# Side-chain replacements in a minibinder for FadM

The target is the acyl-CoA thioesterase FadM from Alphaproteobacteria.

Target sequence: MNVPETEFKPRFAFERRIFFGDCDQLGIAFTGRITNFALEAIETFWDDLLSGRGWLFLLTERNTAMPFVSMDLQFHAPVKAGANLACEVYVVHVGESSVGLKVVGRQHDLICFECETKSVFRDASTFGKVKIESSIRQILLAEVGSENQTVS

Starting binder sequence: DDLEIEARDGDGGLEVRVRARDPFTYRVRFRYRNEERVSEASGPFREAIDEAFRRGERILRAFARARR

In silico complex, binder last:
């Protein structure tokens, strides 16, 4: 039995201990802190996808930026001190010039928040939309819809 | 998404929506139960978001207390 590459690609996960310094006096993380954790998970996802160089690679080697055009956050439960927050990153959309990423933040068995972003690839000099390079696009397409991808 | 996620959304979870108006201006909407706050924040994306969250602190605290 051959194991398809997509079934074994690690689900990207960004894990972070939640310290009391992230929290109010009742041990509840500030929501703005949680937003930063989601953005860090997204940046780390791009680092992993692009062999450790992430957004800097695109900017310096391809004259390409990928600014966010939207970010939608839904918070279901507070994030608490004393436990790790696991942020799982999913590719939910790959357009000609755009990428949608979803982050699910979990403590134990509880989903605490969801974050969905959309970014557009643009020429860093003109800000005109540019197509996603085919090699990058193929990697992203392989990740679309995966629920069990983990990066270890 | 599974039924667990939909049930949590139906519990009146906090929603934050960010939309870029131009390269350094972001409109941020907080919605929780029957309350809504809208603000604009300027600057680099991360700093603009942090400022918007400071302005929405009251509604964010109400959500945190309700979920304890």
């Amino acid at each position: 039995m051959n194991v398809p590459e997509t079934e074994f690609k690690p689900r990207f996960a960004f894990e972070r201990r939640i310290f009391f310094g992230d929290c109010d006096q009742l041990g509840i993380a500030f929501t703005g802190r949680i937003t930063n954790f989601a953005l860090e998970a997204i940046e780390t996802f791009w680092d992993d996808l692009l062999s450790g160089r992430g957004w800097l690679f695109l900017l310096t080697e391809r004259n390409t930026a990928m600014p966010f055009v939207s970010m939608d956050l839904q918070f279901h439960a507070p994030v608490k001190a004393g436990a790790n927050l696991a942020c799982e990153v999913y590719v939910v959309h790959v357009g000609e010039s755009s990428v949608g990423l979803k982050v699910v933040g979990r403590q134990h068995d509880l989903i605490c928040f969801e974050c969905e972003t959309k970014s557009v690839f643009r020429d860093a000099s003109t800000f005109g939309k540019v197509k996603i390079e085919s090699s990058i696009r193929q990697i992203l397409l392989a990740e679309v819809g995966s629920e069990n991808q983990t990066v270890s | 998404d599974d039924l667990e996620i939909e049930a949590r959304d139906g519990d009146g979870g906090l929603e934050v929506r960010v939309r870029a108006r131009d390269p350094f201006t972001y409109r941020v909407r907080f919605r929780y139960r029957n309350e809504e706050r809208v603000s604009e924040a300027s600057g680099p994306f991360r700093e603009a978001i942090d400022e918007a969250f400071r302005r929405g602190e009251r509604i964010l605290r109400a959500f945190a207390r309700a979920r304890r």

Every structure and outcome here is computed, and none is measured.

## Glycine 13 to glutamine, phenylalanine 45 to arginine

The binder's loop residue Gly13 grazes target Phe75, while its helical Phe45 rests against target Leu39, Phe68 and Met71. What happens when they become glutamine and arginine?

Predicted binding is far weaker than for the starting design, and no reliable pose emerges. A charge in that hydrophobic patch is a plausible cause, though the replacements are not tested separately.

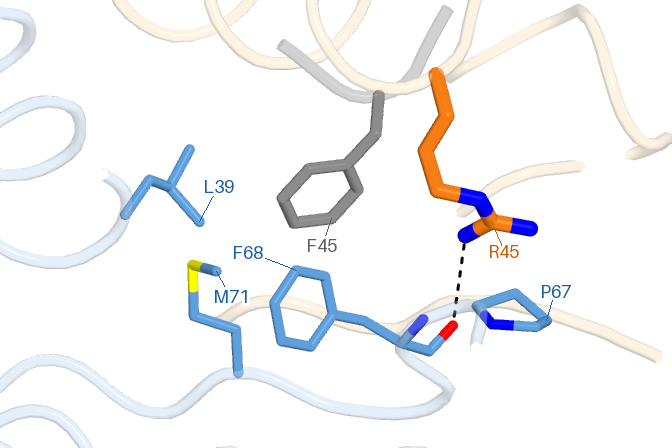
Phenylalanine 45 to arginine, with the old side chain gray, the new one orange, and target Leu39, Phe68 and Met71 blue. Each close-up shows one of several predicted models, with close polar atoms joined by dashes; the discussion ignores those that don't recur across predictions.

## Alanine 7 to proline, phenylalanine 63 to tryptophan

Binder Ala7, in a loop, has no lasting target contact, and Phe63, in the helix, leans on target Phe75. How do proline and tryptophan fare?

This variant outperforms the start in silico and becomes the current lead. Trp63 reaches target Ala77 as well as Phe75, and binder Arg46 now meets target Leu39. The larger ring may cover more surface, while Pro7, still off the interface, may stiffen its loop.

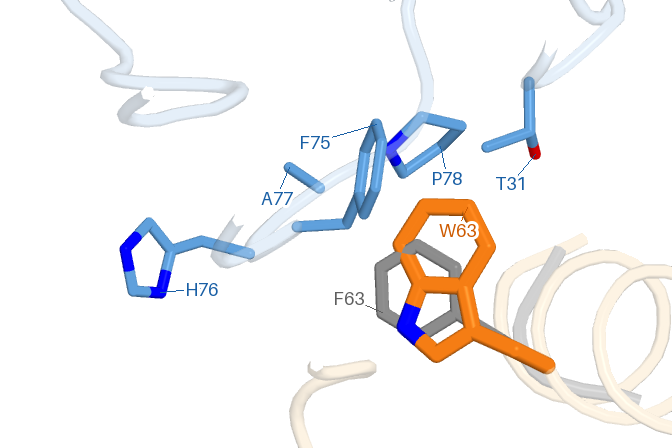
Phenylalanine 63 to tryptophan, beside target Phe75, Ala77 and Pro78.

## Valine 16 to leucine, phenylalanine 53 to leucine

Val16, in the binder's first strand, pairs with the backbone of target Leu73 and touches Leu73 and Phe75. Helical Phe53 covers target Thr31, Gly32 and Thr35. What if both become leucine?

The result is a large predicted loss. Leu16 keeps the pairing but trades target Phe75 for Met71, and Leu53 loses target Thr35, which binder Ile49 picks up. Both positions remain hydrophobic, so shape probably matters.

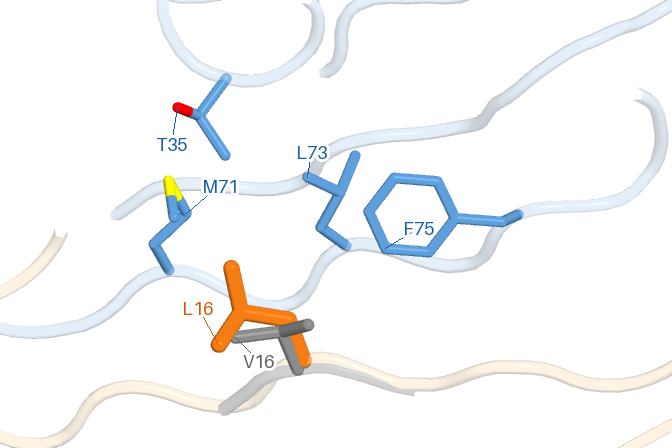
Valine 16 to leucine, near target Met71, Leu73 and Phe75.

## Glutamate 15 to threonine, isoleucine 49 to tryptophan

The binder's strand residue Glu15 brushes target Leu73 and Gln74, and its helical Ile49 sits against target Met71. What do threonine and tryptophan do here?

They are expected to reduce affinity sharply, and the binder cannot be placed with confidence. Tryptophan may be too bulky between helix and target, although Thr15 could contribute.

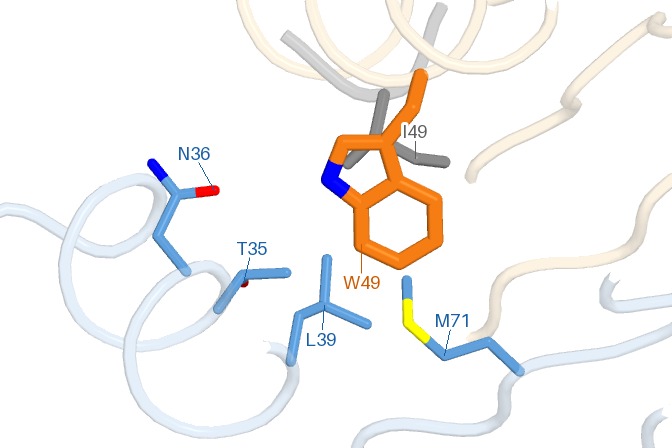
Isoleucine 49 to tryptophan, overlaid on the earlier pose, with target Thr35, Leu39 and Met71.

## Arginine 67 to serine

At the end of the binder's helix, Arg67 touches target Pro78. How does serine compare?

Predicted binding is stronger, making this the current lead. Ser67 keeps the contact and binder Trp63 now also reaches Pro78, while binder Arg46 leaves target Leu39. A smaller neighbor may let the tryptophan settle closer.

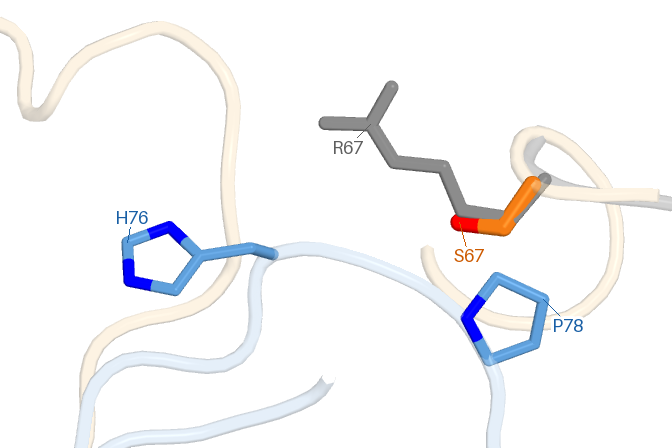
Arginine 67 to serine, beside target His76 and Pro78.

## Alanine 20 to isoleucine

Ala20, in the binder's first strand, nestles against target Val69 and hydrogen-bonds to its backbone. What follows from isoleucine here?

The variant is predicted to bind far worse, with no dependable pose. A branched side chain probably crowds a spot where the backbones must approach closely.

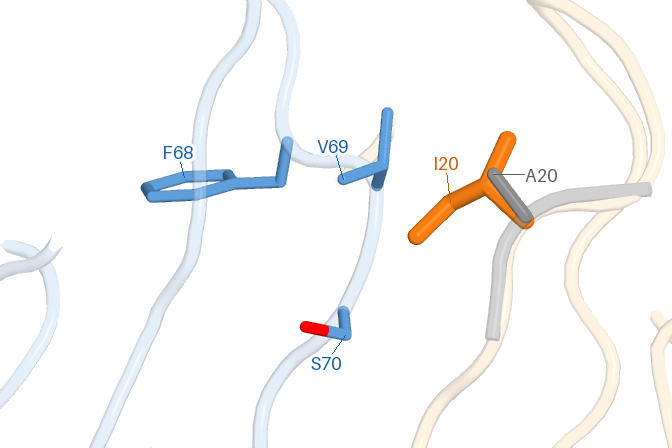
Alanine 20 to isoleucine, with target Phe68, Val69 and Ser70.

## Glycine 13 to alanine, arginine 37 to phenylalanine

Binder Gly13 skims target Phe75, and Arg37, in the third strand, has no persistent target contact. What if they become alanine and phenylalanine?

The pair brings a predicted gain and joins the current lead. Ala13 only grazes target Phe75 and His76, Phe37 stays off the interface, and binder Leu60 loses target Thr31. These contacts do not explain the gain.

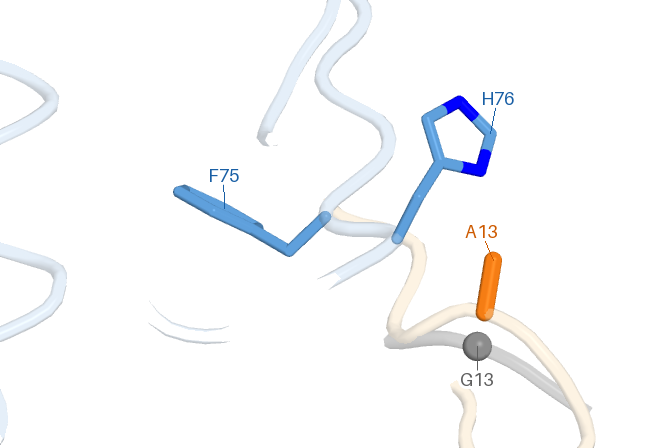
Glycine 13 to alanine, near target Phe75 and His76.

## Phenylalanine 45 to tyrosine, phenylalanine 53 to alanine

Binder Phe45 lies against target Leu39, Phe68 and Met71, and binder Phe53 against target Thr31, Gly32 and Thr35. How do tyrosine and alanine perform?

The variant underperforms the current lead in silico by a wide margin. Tyr45 keeps the same partners, but Ala53 scarcely reaches Gly32. Binder Trp63 also loses target Thr31, and binder Arg68 loses target Leu26 and Ile28. Removing the ring at 53 seems the likelier cause, though the added hydroxyl may also cost something.

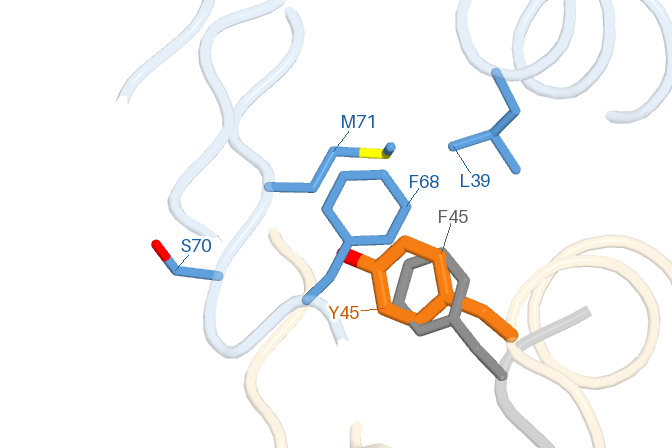
Phenylalanine 45 to tyrosine, among target Leu39, Phe68 and Met71.

## Valine 18 to isoleucine, isoleucine 49 to leucine

Binder Val18 and Ile49 both touch target Met71, and Val18, in the first strand, also pairs with its backbone. What is the effect of isoleucine at 18 and leucine at 49?

Predicted binding is weaker. Ile18 retains its contacts, while Leu49 shifts from Met71 to target Thr35. The fit around the methionine appears sensitive even to conservative replacements.

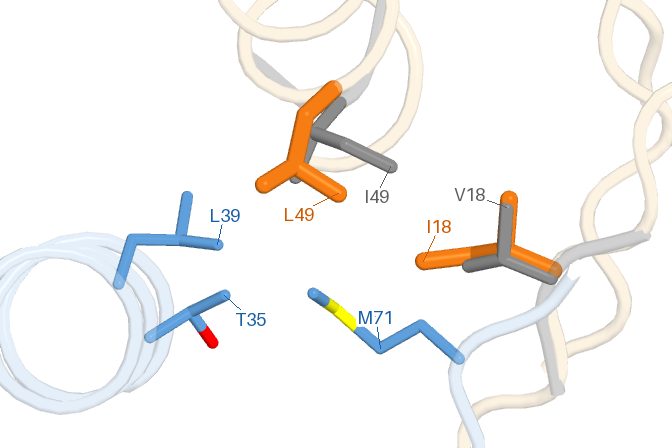
Valine 18 to isoleucine and isoleucine 49 to leucine, with target Thr35, Leu39 and Met71.

## Alanine 13 to glycine, glutamate 57 to aspartate

Binder Ala13 lightly touches target Phe75 and His76, and helical Glu57 has no regular target partner. What happens with glycine and aspartate?

Predicted binding is essentially unchanged, and the current lead stays. Gly13 still brushes Phe75, and binder Arg68 loses target Ile28. This hints that the earlier gain owes more to Phe37 than to Ala13, without isolating it.

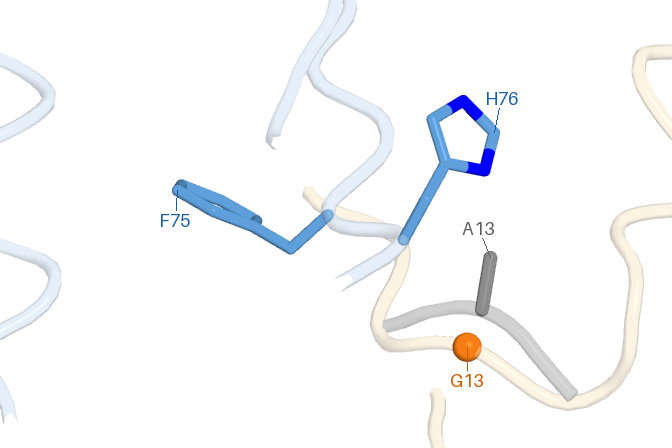
Alanine 13 to glycine, beside target Phe75 and His76.

## Alanine 20 to aspartate

What if binder Ala20, paired with target Val69, becomes aspartate?

A large predicted loss follows. The binder adopts a different pose in which Asp20 has no stable target contact. As with isoleucine, the site seems to lack room, and burying a charge may add to the cost.

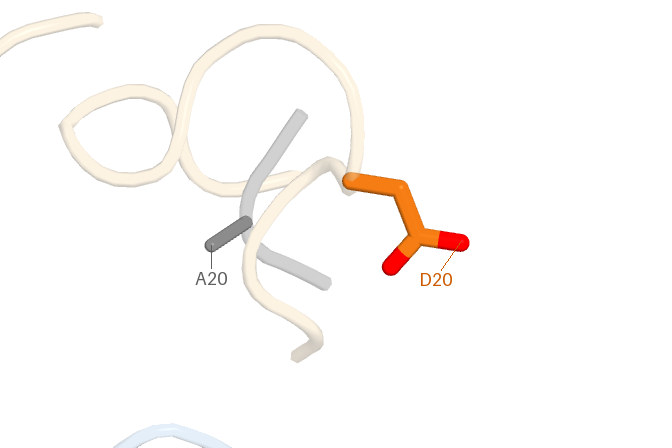
Alanine 20 to aspartate, with the earlier binder overlaid on the variant's pose and no target residue near enough to draw.

## Proline 23 to tryptophan

Pro23, in a binder loop, rests on target Phe127. How does tryptophan fare?

The variant performs about equally in silico and is not carried forward. Trp23 touches target Arg122 as well as Phe127, so extra contact need not mean a predicted gain.

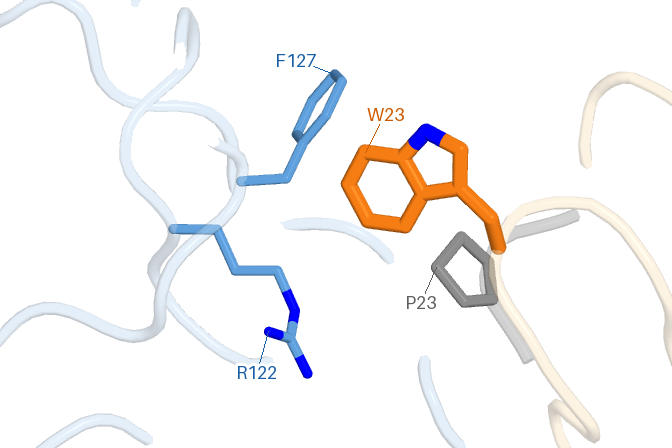
Proline 23 to tryptophan, with target Arg122 and Phe127.

## Tyrosine 26 to valine

Tyr26, in the binder's second strand, makes only glancing contact with target Phe68. What does valine do?

It is expected to reduce affinity greatly, and the pose becomes uncertain. So faint a contact does not explain this; the ring may instead support the binder's own fold.

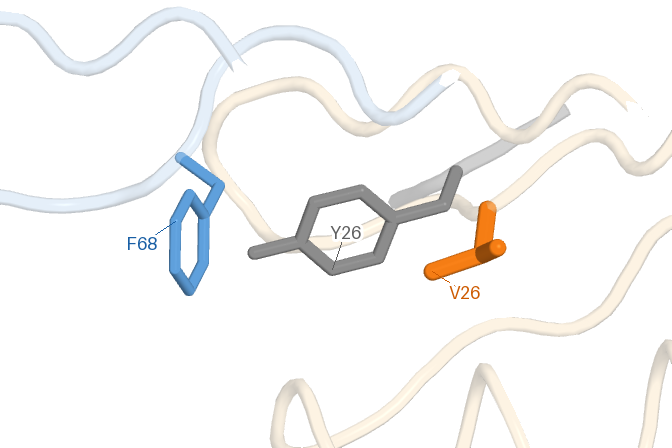
Tyrosine 26 to valine, near target Phe68.

## Phenylalanine 45 to histidine, phenylalanine 53 to proline

Binder Phe45 occupies the patch around target Phe68, and binder Phe53 covers the target helix around Gly32. What comes of histidine and proline?

Predicted binding is much weaker, with no convincing placement. Histidine brings polarity to a hydrophobic patch and proline tends to break helices, so either could be responsible.

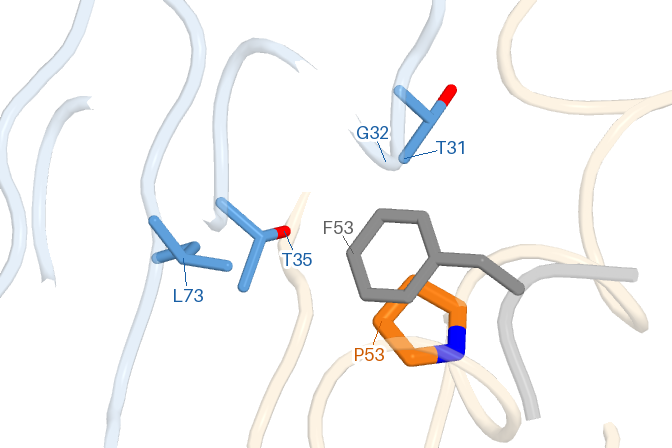
Phenylalanine 53 to proline, with target Thr31, Gly32 and Thr35.

## Leucine 14 to histidine

Leu14, in the binder's first strand, lies against target Phe75 and hydrogen-bonds to its backbone. How does histidine compare?

This variant heavily underperforms in silico and yields no trustworthy pose. The polar ring is probably a poor substitute for leucine's hydrophobic fit against Phe75.

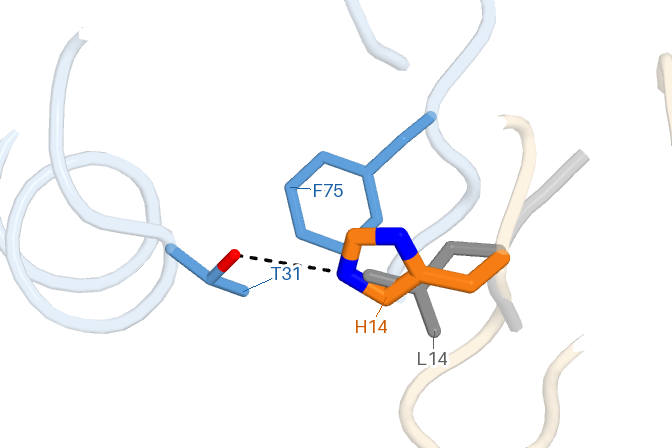
Leucine 14 to histidine, beside target Thr31 and Phe75.

## Valine 18 to tryptophan, aspartate 50 to glutamate

Binder Val18 pairs with target Met71, and helical Asp50 just reaches target Asn36. What if they become tryptophan and glutamate?

The predicted loss is large, and the binder's position is unresolved. Tryptophan may force the paired strands apart, though a role for Glu50 cannot be excluded.

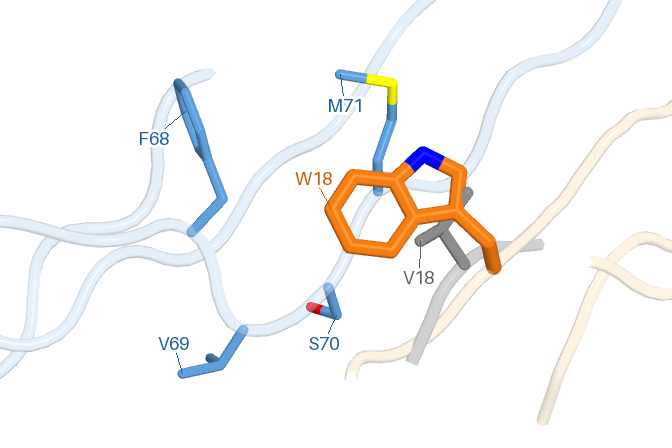
Valine 18 to tryptophan, along target Phe68 through Met71.

## Leucine 14 to valine, proline 23 to tryptophan

Binder Leu14 meets target Phe75, and binder Pro23 meets target Phe127. How do valine and tryptophan perform together?

The variant is predicted to bind worse, although Val14 keeps the Phe75 contact and backbone bond, and Trp23 again adds target Arg122. Since Trp23 alone makes little difference, valine is the likely cause, perhaps because it fills the space less fully.

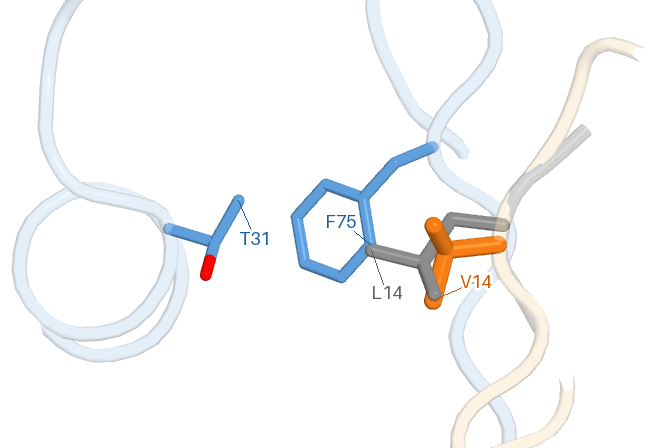
Leucine 14 to valine, with target Thr31 and Phe75.

## Phenylalanine 45 to methionine, arginine 46 to leucine

In the current lead's helix, Phe45 touches target Leu39, Phe68 and Met71, while Arg46 touches Leu39 and hydrogen-bonds to target Asn36. What do methionine and leucine change?

Expected affinity falls steeply. Met45 loses Leu39, and Leu46 only grazes it and forms no bond to Asn36. Binder Ile49 and Trp63 also lose target Met71 and Thr31, respectively. Together the replacements seem to loosen the helix's seating.

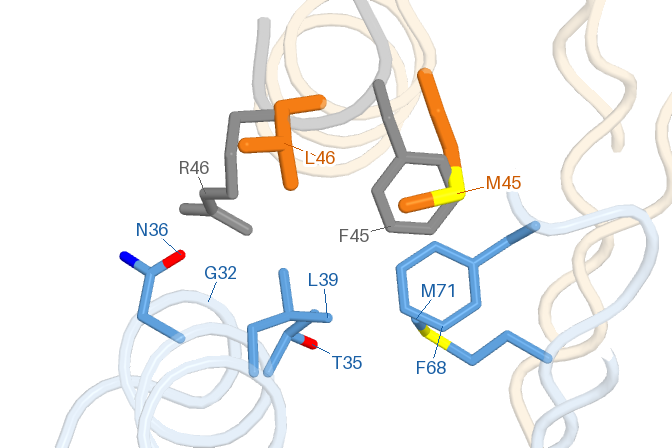
Phenylalanine 45 to methionine and arginine 46 to leucine, with target Asn36, Leu39, Phe68 and Met71.

## Arginine 46 to proline, isoleucine 49 to leucine

Binder Arg46 engages target Asn36 and Leu39, and binder Ile49 touches target Met71. What happens with proline and leucine?

The variant is predicted to bind far worse and lacks a credible pose. Proline cannot supply arginine's hydrogen bond and may distort the helix. Leu49, present in an earlier predicted loss, may contribute too.

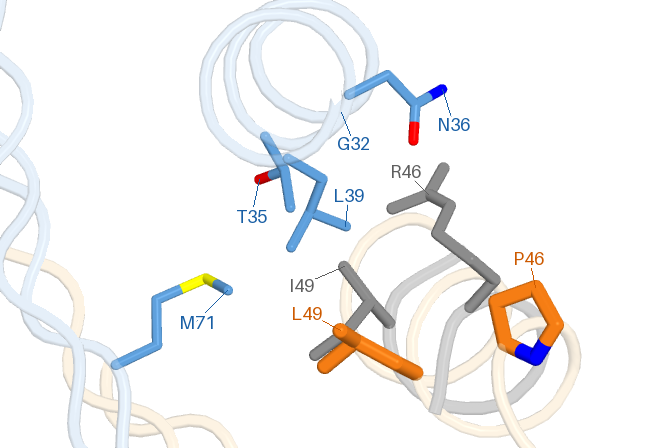
Arginine 46 to proline and isoleucine 49 to leucine, with target Asn36, Leu39 and Met71.

## The overall lead and what FadM asks of a binder

The best design carries alanine 7 to proline, glycine 13 to alanine, arginine 37 to phenylalanine, phenylalanine 63 to tryptophan and arginine 67 to serine. It is predicted to bind far better than the start, with a confidently modelled interface.

Its sequence: DDLEIEPRDGDGALEVRVRARDPFTYRVRFRYRNEEFVSEASGPFREAIDEAFRRGERILRAWARASR

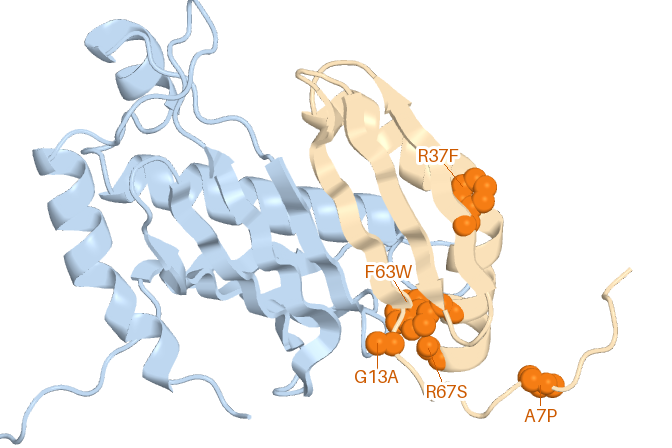
The final complex, with the target pale blue, the binder pale orange and side chains that differ from the start as orange spheres.

The predictions favor a binder strand whose Leu14, Val16, Val18 and Ala20 pair backbone to backbone with target Phe75, Leu73, Met71 and Val69. These positions suit nonpolar side chains of closely matched size, with the smallest at 20. Binder Arg19 adds a salt bridge to target Asp72, though no variant tests it.

On the binder's helix, they favor phenylalanine at 45 for the hydrophobic patch around target Phe68, isoleucine at 49 against target Met71, and phenylalanine at 53 over target Gly32. Arginine at 46 offers a hydrogen bond to target Asn36. Near the helix end, tryptophan at 63 with a small serine at 67 suits target Phe75, Ala77 and Pro78.

The predictions argue against extra bulk at binder positions 18, 20 and 49, polar or charged groups at 14, 20 and 45, proline within the helix, and removing the rings at 26 and 53. Much of this rests on paired replacements, so the advice is firmest at 14, 20, 26 and 67, which are each tested alone.